# Designing a minibinder for an archaeal BFN domain

The target is a BFN domain-containing protein from unclassified Candidatus Micrarchaeota.

Target sequence: MKLSTEGKPFRIGLDLASTNVPSLVGELRSKKFTGYLALCVKGRSGVEEAQALFDAGKIVACTYEYYKYEVLIEGEPAFKRLINACAAGYGVVDTYSLDEDALHLALVGNERAVFLAGDKPVQPPKVFSAALEEEAKALMEAQREDLLKKYKLANLKQVQK

Starting binder: MSLAEKRRYKRAVYVIVHWKTRERGISLKDVIKAAREVLKEYPELDYPKNAEELIEKAIERLN

A model of the two together, with the target as the first chain:
Amino acid sequence: MKLSTEGKPFRIGLDLASTNVPSLVGELRSKKFTGYLALCVKGRSGVEEAQALFDAGKIVACTYEYYKYEVLIEGEPAFKRLINACAAGYGVVDTYSLDEDALHLALVGNERAVFLAGDKPVQPPKVFSAALEEEAKALMEAQREDLLKKYKLANLKQVQK
Amino acid sequence: MSLAEKRRYKRAVYVIVHWKTRERGISLKDVIKAAREVLKEYPELDYPKNAEELIEKAIERLN
């Protein structure tokens, strides 16, 4: 997620092994928290990071990044990955408060990440799953193949009929 | 590097260090000190995607 405003530390350096993220999200909801949460985990292939924007306690945007592949997932698919990441064996959680103007700038800068979360509770799986990583890898490979095709066509100065 | 990028980098390093040190019984503080020395030699590793390579090089220095 691209953030032009840094935010004010709220709860920083929460080790995932000793943090109940669903309870934290519930607390942020009850406090009508405005800001963002960053959950960084060790996935199967490398570091992965979810970021979620909160507007008065409601999650309104989410991104999920696979650093090894440089793949960014946005919106509801990213939120599914955040829920899965809560089950990781190694991770850290940071939260930062944002004022109303900073939240607005973040939403404008991340329009593709906006989604309707609803009132569903965060219920992580019992075991961290790499299945969502495999989906992201397949998407990255398909996008790379499409770019290579367009590059080859532009390079040959040919337009496919 | 923006403060937001520094925060992302610090989280990634934290995760990798804890992953590597808990399994090997290595001092977290010693690994972090060694990682700073590695970054002096290999400044290109100062990115979240390179956190694992950074920490492996740091552990090598402690051996």

All structures and outcomes below are computed predictions, plausible but untested by experiment.

## 1. Arg61Lys

Q: Is Arg61Lys predicted to improve on the starting design?

A: No, the two are roughly equal. Position 61, in the binder's third helix, makes no lasting target contact with either side chain, and the charge is conserved. The starting design stays.

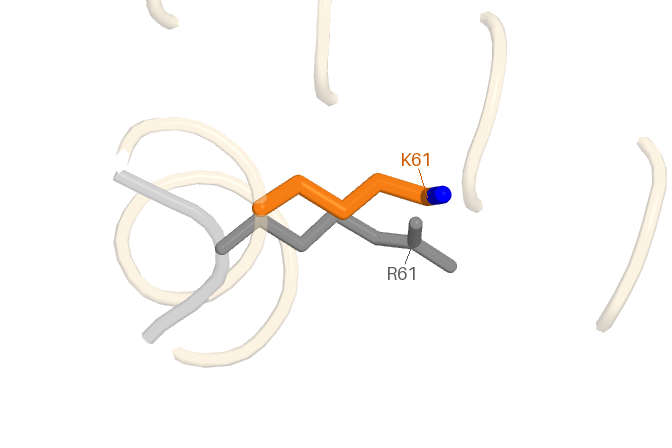
Arg61Lys, with the old side chain gray and the new one orange; target residues, blue in these close-ups, are too distant to appear here. Here and below, any dashes link polar atoms that lie close in one sampled model; only those that persist from model to model count as bonds in the text.

## 2. Arg7Tyr/Arg8Tyr/Arg11Asn/Pro48Met

Q: Is this mutant tolerated without loss of predicted affinity?

A: No, much is lost, and the model cannot place the binder reliably. The three arginines project from the first helix. Arg7 ordinarily hydrogen-bonds to the target's Tyr96 and Glu6 backbone, Arg8 pairs with its Glu65, and Arg11 with its Glu49 and Asp94. Binder Pro48 rests on target Tyr67. Stripping positive charge from opposite an acidic surface is a likely cause.

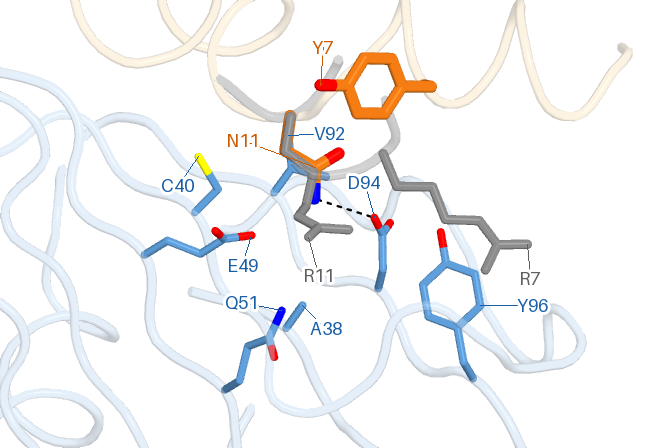
Arg11Asn and Arg7Tyr near target Glu49, Asp94 and Tyr96.

## 3. Ala4Gln/Val13Ala/Val15Leu/Arg22Lys

Q: Does this set help or harm predicted binding?

A: It harms it badly. Binder Val15 sits against the target's Cys40, Val41, Lys42, Tyr90 and Gly91, and leucine keeps these while adding Val47. Gln4 gains target Leu3, Lys22 still meets target Tyr90, and position 13 stays off the interface. However, binder Arg7 and Tyr14 lose hydrogen bonds to the target's Tyr96 and Asp15. Perhaps the larger leucine shifts the helix, though it is not tested alone.

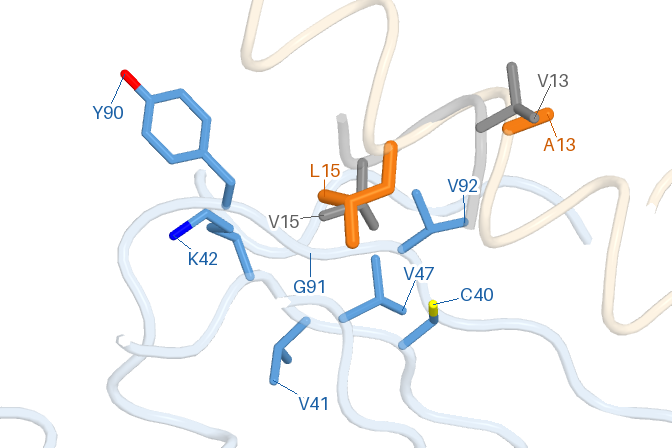
Val15Leu and Val13Ala, with target Cys40, Val41, Lys42 and Tyr90.

## 4. Leu3Glu/Arg7Gln/Arg11Tyr/Trp19Ile

Q: Should the binder bind better or worse after these mutations?

A: Far worse, by prediction, with no dependable placement. Binder Leu3 lies against target Glu6, so glutamate there could bring like charges together. Arg11's salt bridges cannot survive, and Trp19's broad contact with the target's Lys42 and Tyr90 is left to a smaller residue. The blame cannot be divided.

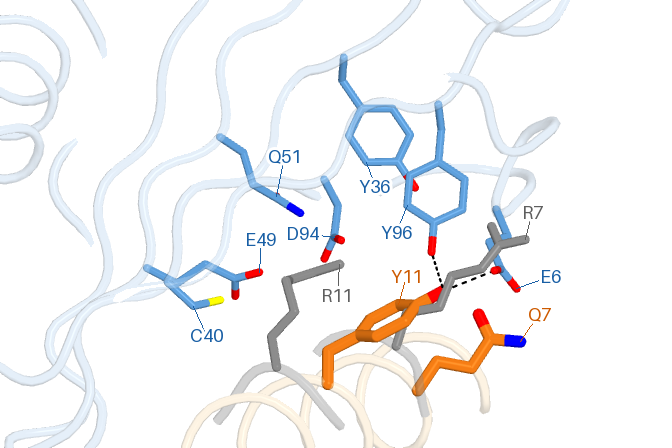
Arg11Tyr and Arg7Gln near target Glu6, Glu49, Asp94 and Tyr96.

## 5. Ile16Val/Trp19Glu/Arg22Asp/Arg61Lys

Q: Is this mutant expected to improve on the starting design?

A: Yes, it is an improvement. Glu19 keeps tryptophan's contacts and adds a salt bridge to target Lys42, which now also pairs with binder Glu52. Asp22 adds a hydrogen bond to target Tyr90, while Val16 only grazes target Val47. Acidic groups near a lysine plausibly explain the gain, though no mutation can claim it alone. All four are kept in the best design so far.

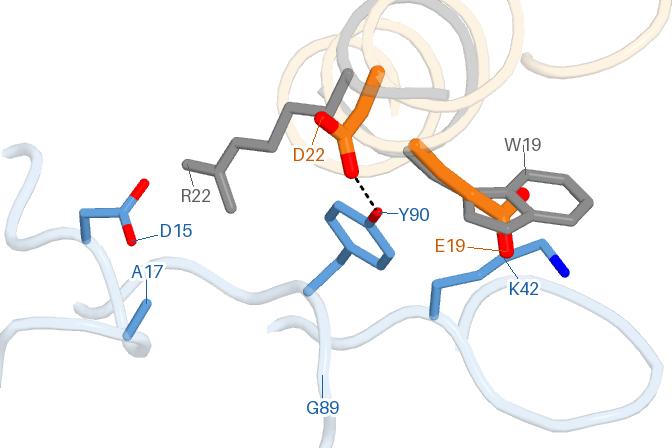
Trp19Glu and Arg22Asp beside target Lys42 and Tyr90.

## 6. Arg8His

Q: Is Arg8His tolerated without loss of modelled affinity?

A: No, the loss is large. In the best design so far, binder Arg8 forms salt bridges with the target's Glu49 and Glu65. Histidine hydrogen-bonds to target Glu49 and Tyr67 but makes neither bridge. Shorter and mostly uncharged, it seems a poor substitute between two carboxylates.

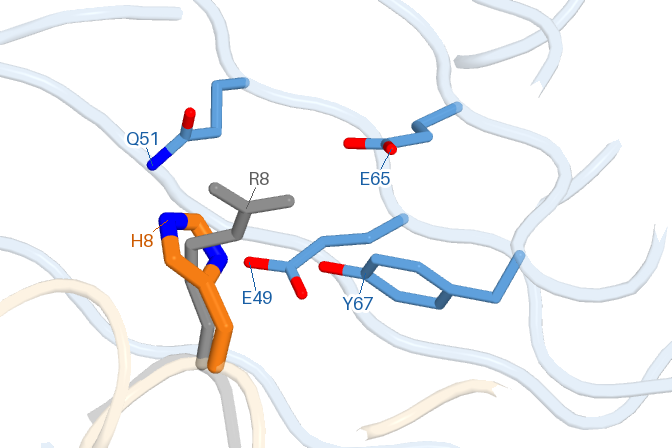
Arg8His among target Glu49, Gln51, Glu65 and Tyr67.

## 7. His18Tyr/Glu19Thr/Lys49Thr/Glu52Trp

Q: Do these mutations help or harm computed binding?

A: They harm it severely. Tyr18 lies more fully against target Tyr90 than histidine does. But Thr19 and Trp52 touch target Lys42 without pairing with its charge, and binder Thr49 gives up the salt bridge to target Glu70. Binder Tyr14 also loses its hydrogen bond. Together, these polar losses may outweigh the added packing.

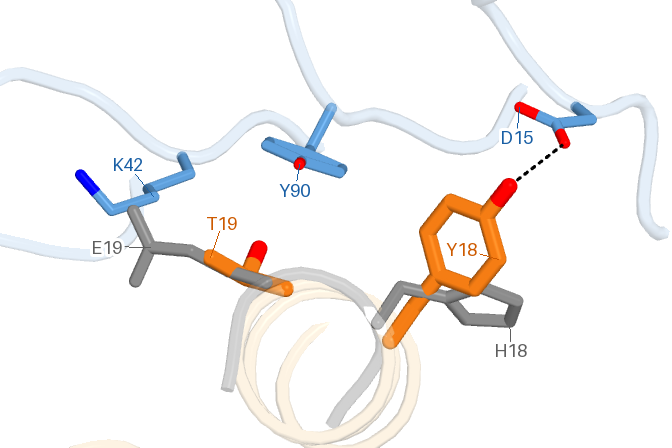
Glu19Thr and His18Tyr near target Asp15, Lys42 and Tyr90.

## 8. Arg11Tyr

Q: Would predicted binding be better or worse after Arg11Tyr alone?

A: Worse. Binder Arg11 lies across the target's strand residues Ala38, Cys40 and Val92 while pairing with Glu49 and Asp94. Tyrosine retains much of the packing and hydrogen-bonds to Asp94, but both salt bridges disappear. The site appears to favor arginine's combination of a long nonpolar stem and a charged tip.

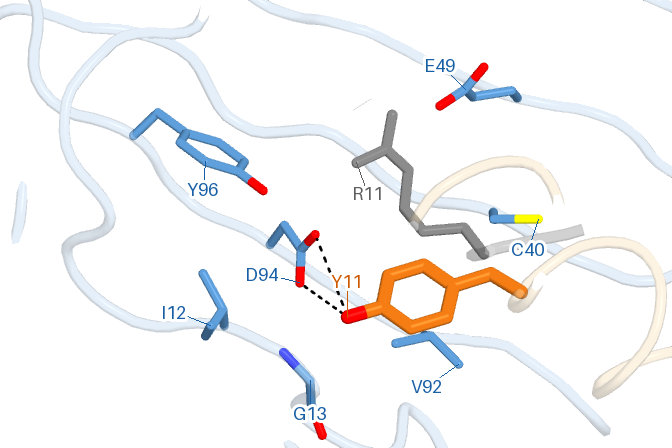
Arg11Tyr against target Cys40, Glu49, Val92 and Asp94.

## 9. Leu3Tyr/Arg8Met/Asp22His/Pro48Ser

Q: Is this mutant predicted to beat the best design so far?

A: No, it is a long step backward. Tyr3 and His22 preserve their predecessors' contacts. Met8 loses both salt bridges, and both it and Ser48 merely brush target Tyr67. Given the histidine result at position 8, the missing charge is a reasonable suspect.

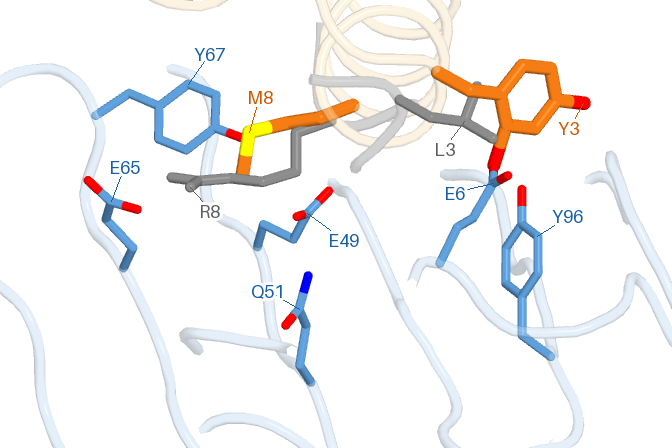
Arg8Met and Leu3Tyr near target Glu6, Glu49, Glu65 and Tyr67.

## 10. Arg7Lys/Arg8Lys/Arg11Ser/Tyr14Lys

Q: Does predicted affinity survive these mutations?

A: No, it drops sharply. Lys8 still pairs with target Glu65, but Lys7 loses arginine's hydrogen bonds and Lys14 loses the one to target Asp15. Ser11 touches only target Cys40, apparently too short to span the site that arginine fills.

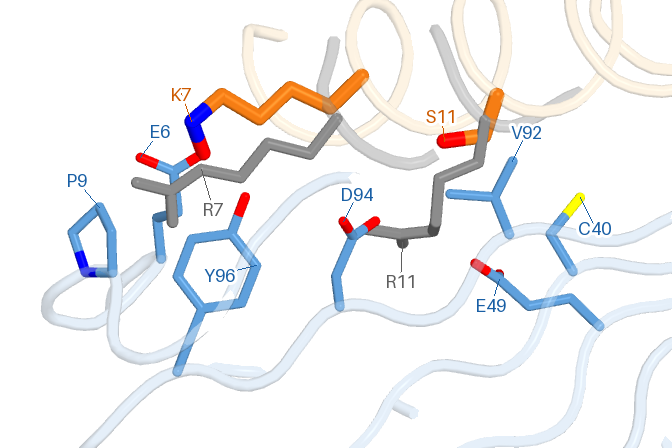
Arg11Ser and Arg7Lys near target Cys40, Glu49, Asp94 and Tyr96.

## 11. Asp46Ala

Q: Does Asp46Ala help or harm modelled binding?

A: It helps. Position 46 lies in a binder loop, and neither residue holds a target contact, so contacts do not explain the gain. Removing a negative charge might suit the acidic target surface or the loop's own shape. Ala46 joins the best design so far.

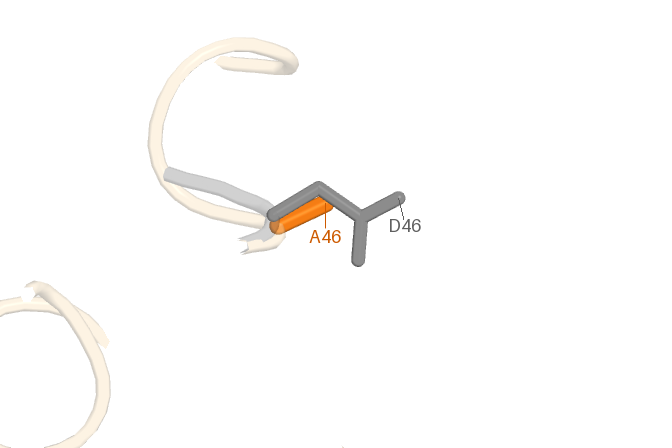
Asp46Ala, with no target residue near enough to draw.

## 12. Arg7Gly

Q: Is the binder expected to bind better or worse after Arg7Gly?

A: Neither, it should be similar. Glycine gives up the hydrogen bonds to the target's Glu6 backbone and Tyr96, keeping only a faint touch on Glu6. Arg7 looks well connected, yet seems to contribute little, which points to other positions in the earlier mutants that replace it. The design retains Arg7.

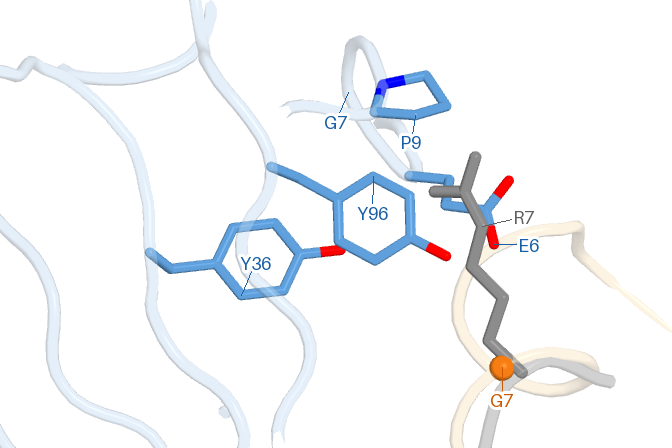
Arg7Gly near target Glu6, Tyr36 and Tyr96.

## 13. Tyr9Leu/Val17Ala/His18Ser/Thr21Ser

Q: Is this mutant predicted to improve on the best design so far?

A: Yes, it does better. Ser18 settles against target Tyr90, which histidine only skims, while positions 9, 17 and 21 stay clear of the target. Binder Tyr14 gains packing with target Asp15, and binder Val15 with target Val92. Smaller side chains may let the first helix seat more closely, though their separate effects are unknown. All four are carried forward.

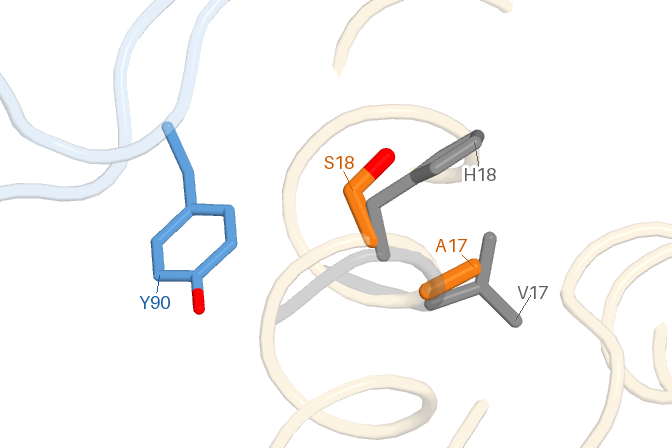
His18Ser and Val17Ala, with target Tyr90.

## 14. Ala12Tyr/Val15Ser/Asp22Asn/Glu52Asn

Q: Can these mutations be made without losing computed affinity?

A: No, the loss is severe, and no trustworthy complex emerges. Binder Ala12 ordinarily fits against target Val47, where tyrosine may be too bulky. Serine puts a polar group into Val15's largely nonpolar seat, and Asn52 cannot form a salt bridge with target Lys42. Several of these changes could contribute.

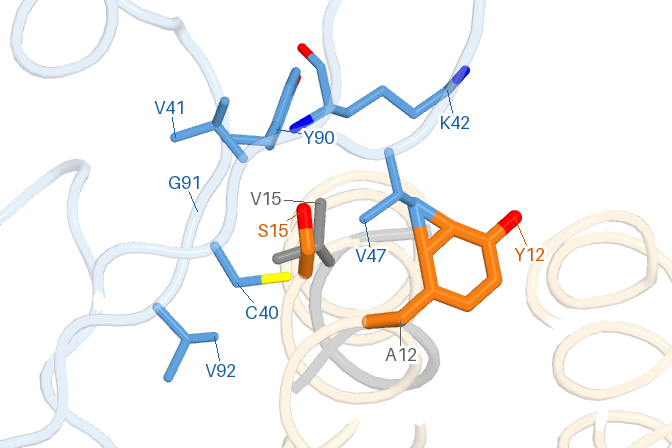
Val15Ser and Ala12Tyr near target Cys40, Val47, Tyr90 and Val92.

## 15. Ala4Glu/Glu19Trp/Asp22Arg/Glu52Lys

Q: Does this combination help or harm predicted binding?

A: Neither, really. Both salt bridges to target Lys42 vanish, as does the hydrogen bond to target Tyr90, though Trp19 and Arg22 still provide packing. Glu4 hydrogen-bonds to the target's Tyr36 and Gln51, despite lying near its Glu49. These gains may offset the losses, or the Lys42 bridges may matter less than mutant 5 suggests. The mutations are not kept.

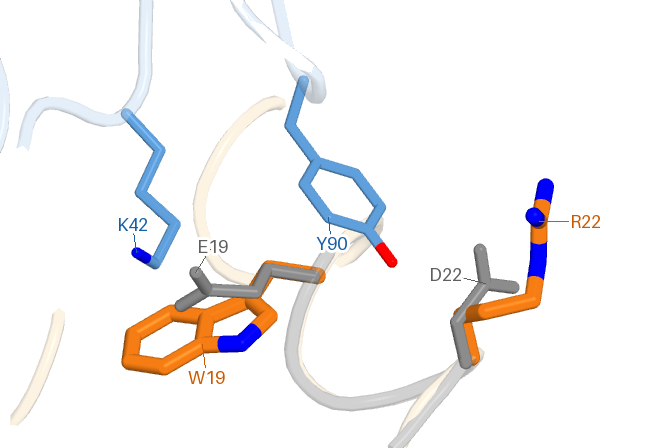
Glu19Trp and Asp22Arg beside target Lys42 and Tyr90.

## 16. Glu52Phe

Q: Would modelled binding be better or worse after Glu52Phe?

A: Neither, it stays about level. In the third helix, phenylalanine trades the salt bridge with target Lys42 for contact with Lys42 and Gly46. That bridge seems dispensable, at least with a ring in its place and binder Glu19 still present. Glu52 stays.

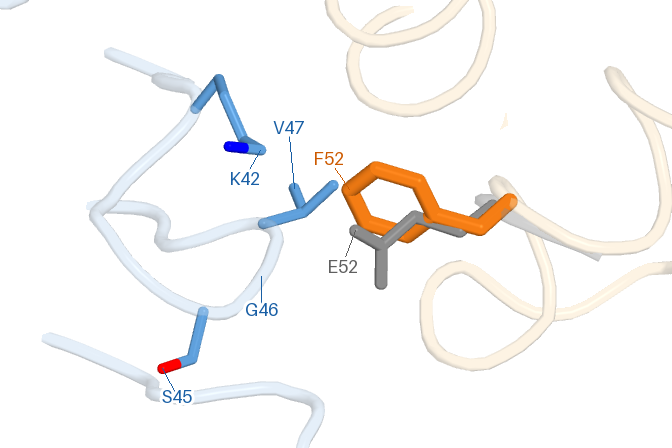
Glu52Phe near target Lys42, Ser45, Gly46 and Val47.

## 17. Arg11Phe

Q: Is Arg11Phe predicted to improve on the best design so far?

A: No, it is far worse, and the binder's position becomes uncertain. Phenylalanine offers neither charge nor a side-chain hydrogen bond to the target's Glu49 and Asp94. Tyrosine's hydroxyl may explain its milder penalty, although that mutation is made on an earlier design.

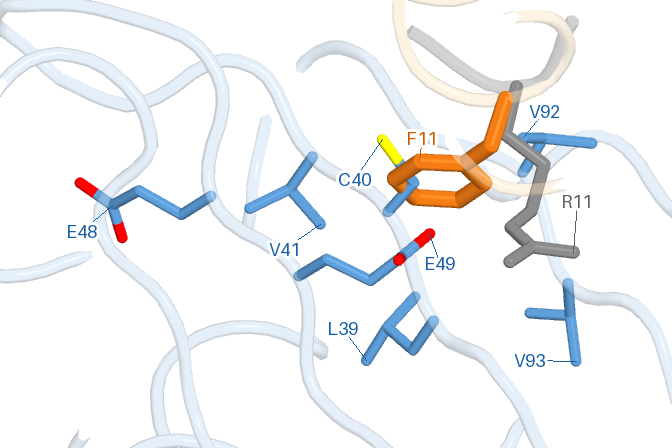
Arg11Phe, overlaid on the earlier design's pose, near target Cys40, Glu49 and Val92.

## 18. Ala4Glu/Arg8Lys/Ser18Gln/Asp22Glu

Q: Is this set tolerated without loss of predicted affinity?

A: Yes, with affinity about unchanged. Lys8 stays positive, pairing with target Glu65 instead of Glu49. Glu4 hydrogen-bonds to target Tyr36, Gln18 to the target's Gly91 backbone, and Glu22 to its Tyr90, while binder Arg7 loses its hydrogen bonds. This fits a need for charge at position 8 more than for arginine itself. The best design so far stands.

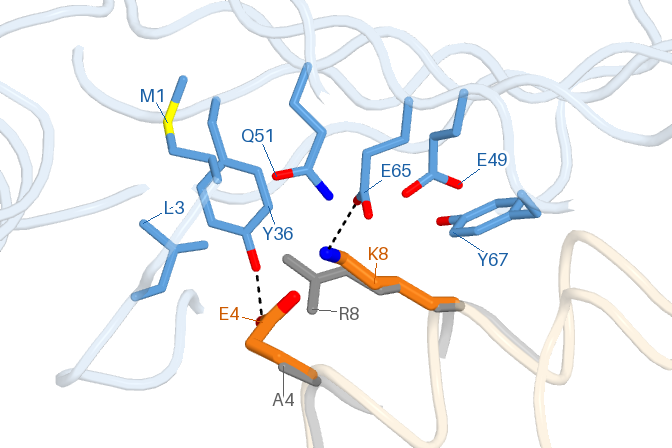
Arg8Lys and Ala4Glu near target Tyr36, Glu49 and Glu65.

## 19. Val15Ala/Glu19Lys/Pro48Ala/Glu52Leu

Q: Do these mutations help or harm expected binding?

A: They harm it. Ala15 reaches only the target's Cys40 and Val41, abandoning the rest of valine's seat. Lys19 sets a positive charge beside target Lys42, and Leu52 scarcely reaches that residue. Ala48 still meets target Tyr67, but binder Lys49 loses its contacts with Tyr67 and Glu70. Poorer packing and repulsion probably both contribute.

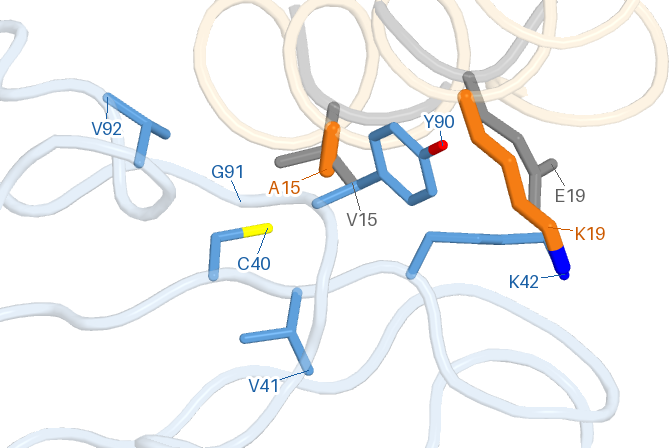
Val15Ala and Glu19Lys near target Cys40, Val41, Lys42 and Tyr90.

## The resulting design

The best design overall is mutant 13, which also carries the mutations of mutants 5 and 11. It is predicted to bind far better than the start, with a confidently modelled interface.

Final binder: MSLAEKRRLKRAVYVVASEKSDERGISLKDVIKAAREVLKEYPELAYPKNAEELIEKAIEKLN

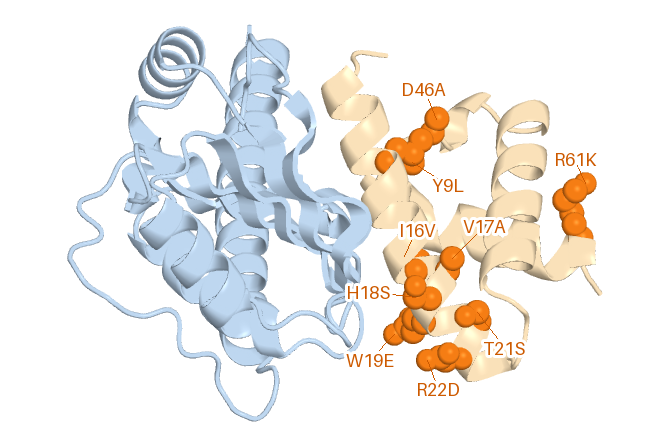
The final complex, with the target pale blue, the binder pale orange and side chains that differ from the start as orange spheres.

## What this target wants

The predictions most clearly favor two positive residues on the binder's first helix. Position 11 calls for arginine, lying across the target's Ala38, Cys40 and Val92 and pairing with Glu49 and Asp94; aromatic replacements fare poorly. Position 8 favors a long positive side chain facing target Glu49 or Glu65, with arginine retained and lysine tolerated in one combination.

Valine appears to suit binder position 15, against target Cys40 to Lys42 and Tyr90 to Val92. Larger, smaller and polar replacements all occur in weaker predicted binders, though never alone. On similarly indirect evidence, the predictions favor keeping binder Ala12 small, Tyr14 bonded to target Asp15, and Lys49 paired with target Glu70.

The patch around target Lys42 and Tyr90 is more forgiving. The best design offers it Ser18, Glu19, Asp22 and Glu52, but other combinations do about as well. Binder Arg7 is also replaceable, while Ala46 helps without touching the target. Above all, the predictions argue against removing the charge at positions 8 and 11, and more tentatively against resizing Val15 or placing lysine at 19, beside the target's own.